Student: The target is the methicillin resistance regulatory protein MecI: MRGSRLSDCEIMIMQCVWAVDYDISSLEIQKAMLNKFQKKYERTTIATFLKKLKDKNFLMSYQKGVVVYYRALVSEKEFQKEEAQLFKNTIFGGSFSKLLSAFAESENLTKEEADQIKEWVDGNRKNC
The starting antibody Fv, heavy and light chains, is: VH: QVQLVQSGAEVKKPGASVKVSCETSGYDFDDFSISWVRQAPGHGLEWMGWINPYNGNTNYAQKLQGRVTMTTDTSTSTAYMELRSLRSDDTAVYYCARRGPDYRILAYWGQGTLVTVSS VL: DIQMTQSPSSVSASVGDRVTITCRASQGFEEHFAWFQHKPGKAPKLLIYAASNLESGVPSRFSGSGSGTDFTLTISSLQPEDFATYYCQQRDGPVVTFGQGTRLEIK
Which site are we looking at?

Tutor: MecI's helical residues W18, A19, E76, K77 and Q80, the loop from V20 to D23, and strand residues Y62, K64, Y69 and R71. Numbering is sequential along each chain, and residues not marked heavy or light are the target's. All structures and binding verdicts here are computed, with no experiment behind them.

Student: The start is our first incumbent, the design to beat. It has no reliable pose, so no contacts can be assigned. How does light R91D, in CDR-L3, change predicted binding?

Tutor: It erodes it. The charge reversal also lacks a reliable pose, so contacts can't explain why. The start stays.

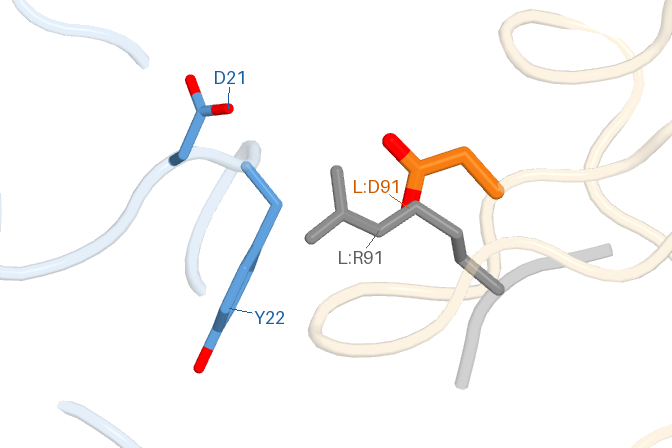
Light R91D near target D21 and Y22, with the old side chain gray, the new one orange and target residues blue. These views use one predicted model apiece and draw its polar contacts as dashes; the text follows the consensus of the predictions, so the two can differ.

Student: Do heavy N55Y in CDR-H2 and light G93N in CDR-L3, again without known contacts, together improve or worsen predicted binding?

Tutor: Neither; the pair looks about neutral. The placement remains uncertain, and neither substitution is kept.

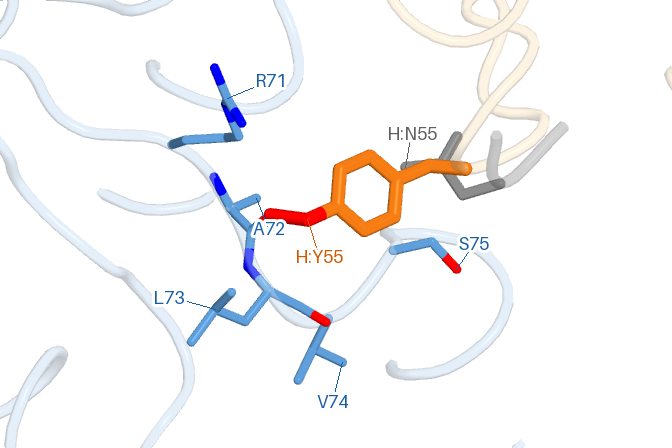
Heavy N55Y with target R71 through S75, the old binder overlaid on the new pose.

Student: What is the expected affinity change for heavy R99I with heavy R104K, replacing two CDR-H3 arginines in that same unplaced start?

Tutor: An increase, making this the incumbent. A pose emerges, with heavy I99 grazing D21 and heavy K104 resting against Y22 and R71. Shedding bulky arginines may help the loop settle, but neither substitution can take the credit alone.

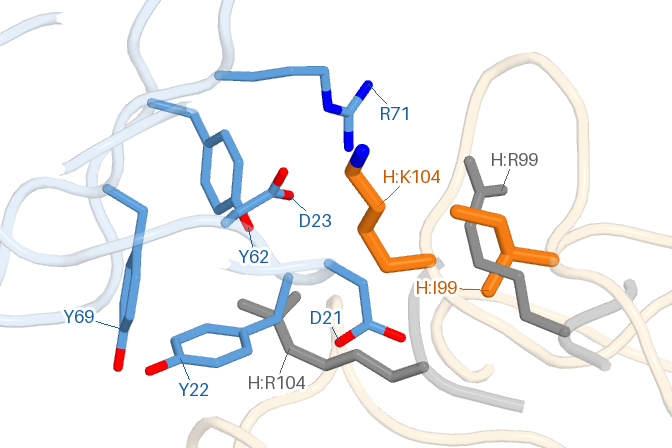
Heavy R99I and R104K with target D21, Y22, D23, Y62, Y69 and R71.

Student: Heavy P101, also in CDR-H3, makes no lasting contact with MecI. Is heavy P101K neutral for predicted binding?

Tutor: No, it's beneficial, and we carry it forward. The lysine makes no lasting contact either, so any effect is probably indirect, perhaps from freeing the backbone of proline's constraint.

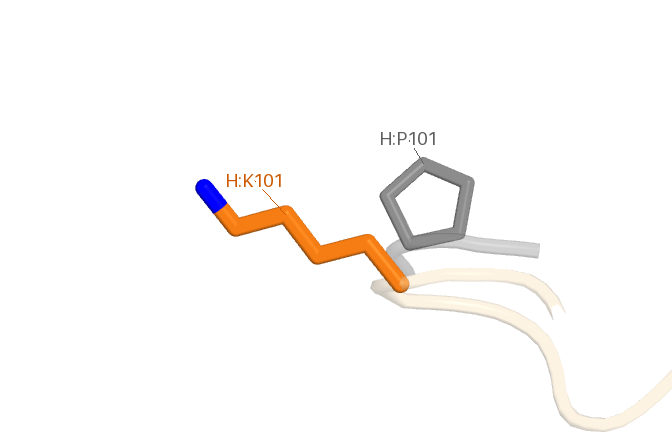
Heavy P101K, with no target residue near enough to draw.

Student: Heavy I99 brushes D21, and heavy K104 lies against R71 despite their shared charge. How does heavy I99T with heavy K104Y change modelled binding?

Tutor: It erodes it severely, so the incumbent stands. The threonine has no stable partner, and the tyrosine meets Y22. Three hydrogen bonds vanish: heavy W50 to D21, the heavy D102 backbone to R71, and light H32 to Y62. The pair seems to disturb the interface well beyond CDR-H3.

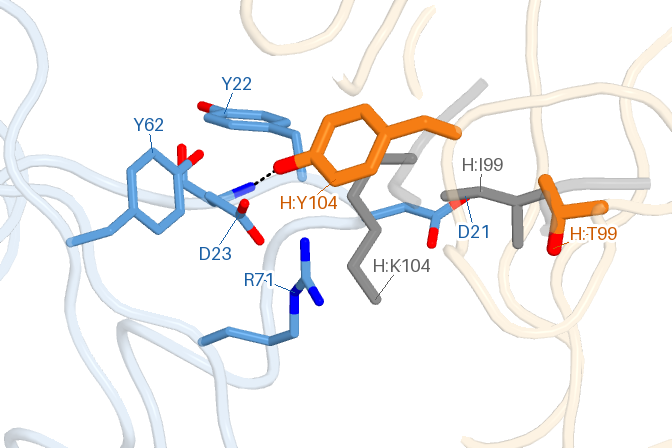
Heavy I99T and K104Y with target D21, Y22, D23, Y62 and R71.

Student: Now heavy K104Y, again replacing the lysine beside R71, comes with light D92E, whose CDR-L3 aspartate just reaches Y69. Is predicted binding better or worse?

Tutor: Worse, and both are dropped. The glutamate finds no regular contact. The tyrosine spreads across D21, Y22, D23 and R71, yet the heavy D102 backbone bond to R71 goes again. That shared loss suggests the ring displaces the loop, though neither variant isolates it.

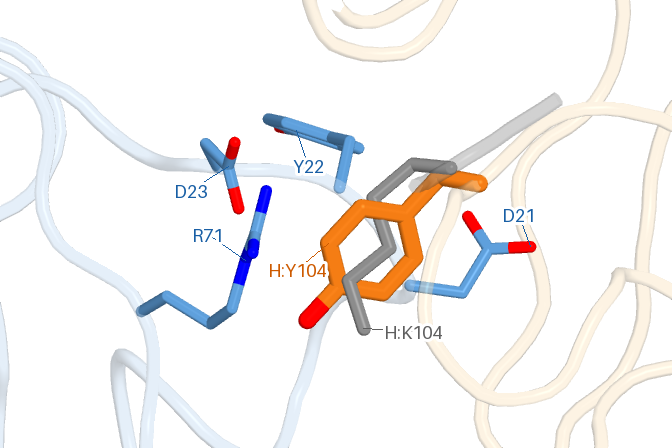
Heavy K104Y with target D21, Y22, D23 and R71.

Student: Heavy Y54 in CDR-H2 lies along E76, K77 and Q80, hydrogen-bonding to Q80, while light G93 skims Y22. What affinity change is expected from heavy Y54R with light G93A?

Tutor: A large decrease, so we keep the incumbent. The antibody adopts a different pose, with the arginine against the positive R71 and the alanine on A19 and V20. Losing the ring's hold on the helix could explain this, but the alanine may contribute.

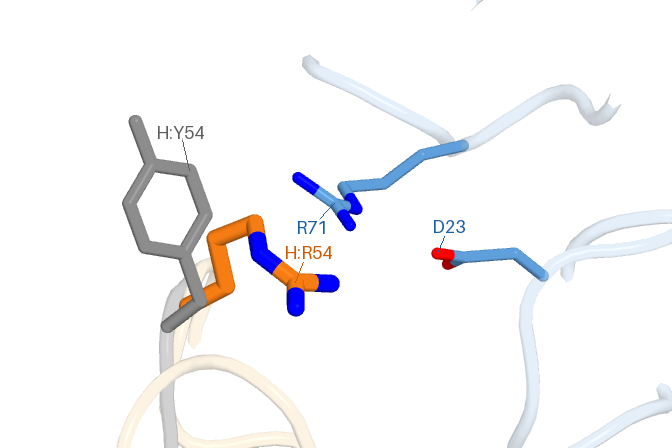
Heavy Y54R with target D23 and R71, the old binder overlaid on the new pose.

Student: Heavy N55 hydrogen-bonds to E76. Is heavy N55E a neutral change in the predictions?

Tutor: No, it's detrimental, and isn't kept. A negative charge now sits near E76, probably turning a favorable pairing into repulsion.

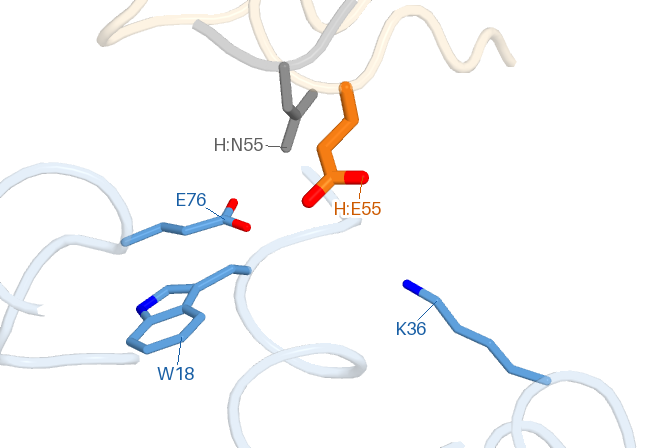
Heavy N55E with target W18, K36 and E76.

Student: Back to the tyrosine on E76, K77 and Q80. What does heavy Y54N alone do to predicted binding?

Tutor: It erodes it badly, and the tyrosine stays. The asparagine hydrogen-bonds to E76, but heavy N55 loses its own bond there and light F29 leaves Y69. A small amide apparently can't replace a broad ring against the helix.

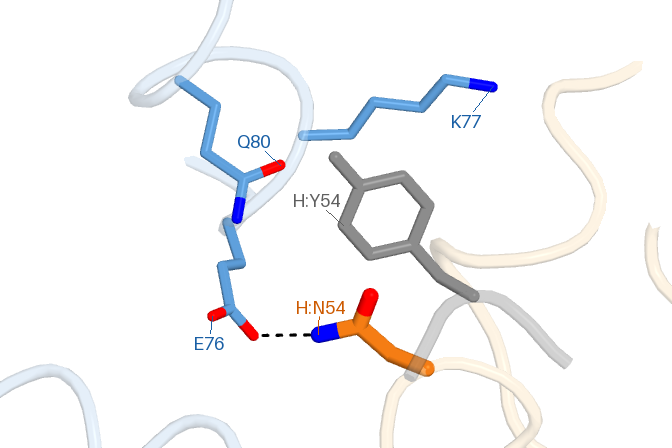
Heavy Y54N with target E76, K77 and Q80.

Student: Heavy S33 in CDR-H1 sits against D21 and hydrogen-bonds to it. Does heavy S33R improve or worsen modelled binding?

Tutor: It worsens it greatly and is discarded. No dependable pose remains. Arginine complements aspartate in charge, but probably can't fit where serine sat so close.

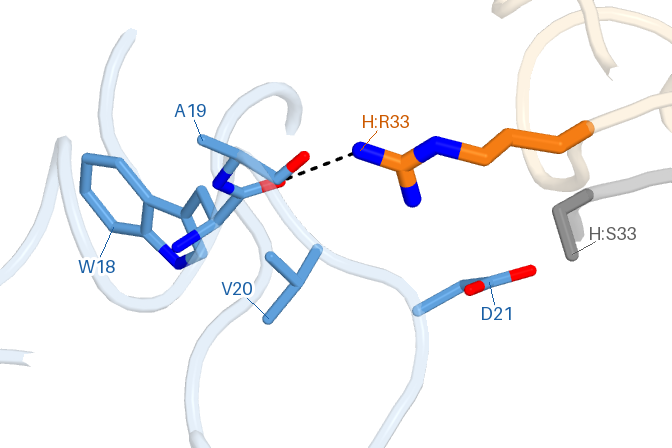
Heavy S33R with target W18, A19, V20 and D21.

Student: What is the expected affinity change for heavy Y54T, exchanging the ring on E76, K77 and Q80 for a shorter side chain with a hydroxyl?

Tutor: A steep decrease, leaving the incumbent in place. The model can no longer position the antibody reliably. Taken with the arginine and asparagine variants, this suggests tyrosine's flat surface and reach matter more than polarity alone.

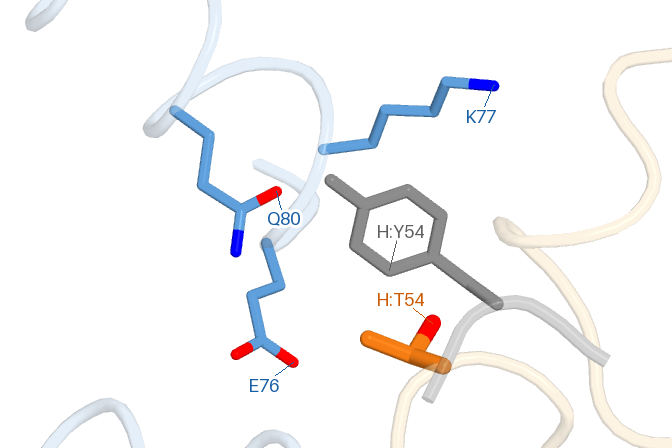
Heavy Y54T with target E76, K77 and Q80.

Student: Heavy W50 in CDR-H2 covers V20 and D21 and hydrogen-bonds to D21. Is heavy W50I neutral for predicted binding?

Tutor: No, it's strongly detrimental, so tryptophan stays. Isoleucine still touches D21, but the V20 contact and the hydrogen bond go, as does heavy N55's bond to E76. The indole likely matters both for its breadth and for its NH donor.

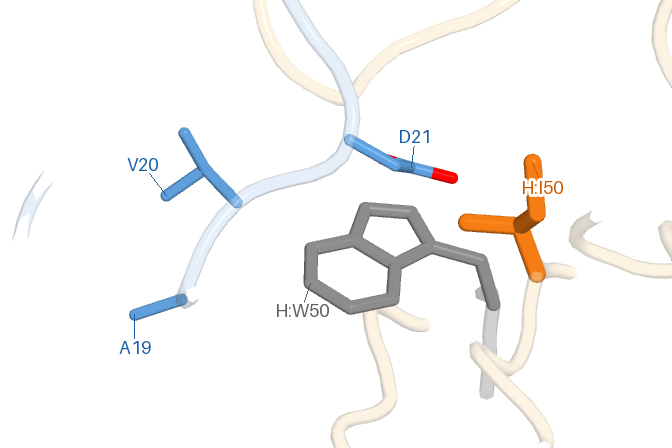
Heavy W50I with target A19, V20 and D21.

Student: Light E31 in CDR-L1 forms a salt bridge with R71. How does light E31I change predicted binding?

Tutor: It boosts it, giving a new incumbent. Isoleucine nestles against Y62, although the bridge is gone and light R91 loses its packing and hydrogen bond with D21. Nonpolar contact with the ring may be worth more than a salt bridge that competes with water.

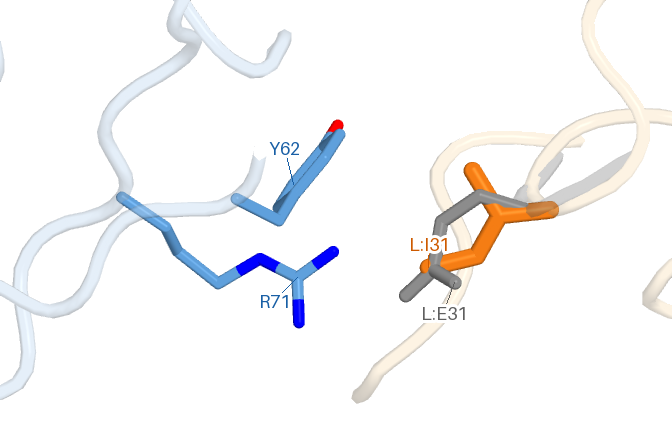
Light E31I with target Y62 and R71.

Student: Heavy N52 in CDR-H2 only grazes W18. Does heavy N52K improve or worsen predicted binding?

Tutor: It improves it and is kept. Lysine hydrogen-bonds to the backbone of W18 and V20 and lies along V20 and D21, probably because its length brings the amine to those carbonyls. Heavy N55 gains a bond to the W18 backbone, and heavy D30 takes over from heavy D31 in a salt bridge with K77. Heavy K104 and light R91 both come away from Y22.

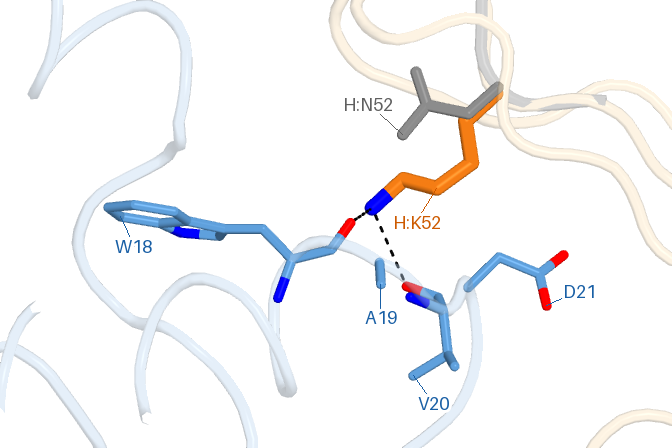
Heavy N52K with target W18, A19, V20 and D21.

Student: Which design comes out best overall?

Tutor: That last incumbent, carrying heavy N52K, R99I, P101K and R104K with light E31I. It has a confidently modelled interface and is predicted to bind far better than the start.
Its sequence is: VH: QVQLVQSGAEVKKPGASVKVSCETSGYDFDDFSISWVRQAPGHGLEWMGWIKPYNGNTNYAQKLQGRVTMTTDTSTSTAYMELRSLRSDDTAVYYCARIGKDYKILAYWGQGTLVTVSS VL: DIQMTQSPSSVSASVGDRVTITCRASQGFEIHFAWFQHKPGKAPKLLIYAASNLESGVPSRFSGSGSGTDFTLTISSLQPEDFATYYCQQRDGPVVTFGQGTRLEIK

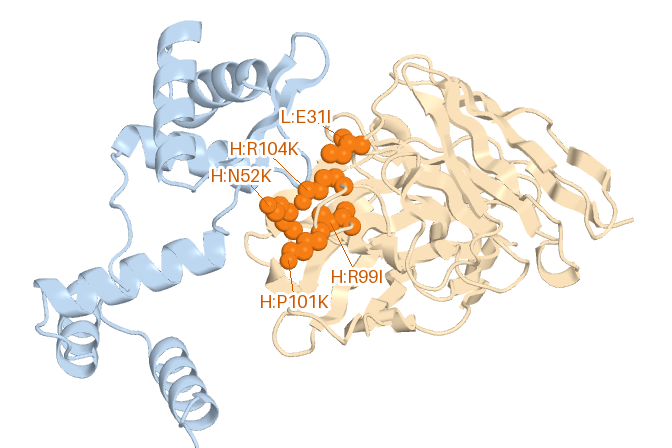
The final complex, with the target pale blue, the binder pale orange and side chains that differ from the start as orange spheres.

Student: So what does MecI want from a binder?

Tutor: Around D21, the predictions favor a small hydrogen-bonding serine at heavy 33, a broad tryptophan at heavy 50 and a lysine reaching the target backbone from heavy 52. Light R91 adds a salt bridge to D21.

On the helix, they favor tyrosine at heavy 54 and an uncharged hydrogen-bonding partner for E76 at heavy 55, with heavy D28 and D30 pairing with K77. Along the strands, they favor nonpolar contact with Y62 from light I31, supported by light F29 and a hydrogen bond from light H32. In CDR-H3, they favor isoleucine at heavy 99 together with lysine at heavy 104, and lysine at heavy 101, with the heavy D102 backbone bonded to R71.

They argue against giving up either aromatic ring at heavy 50 and 54, crowding heavy 33, putting an acid at heavy 55 or light 91 and, less certainly, placing tyrosine at heavy 104.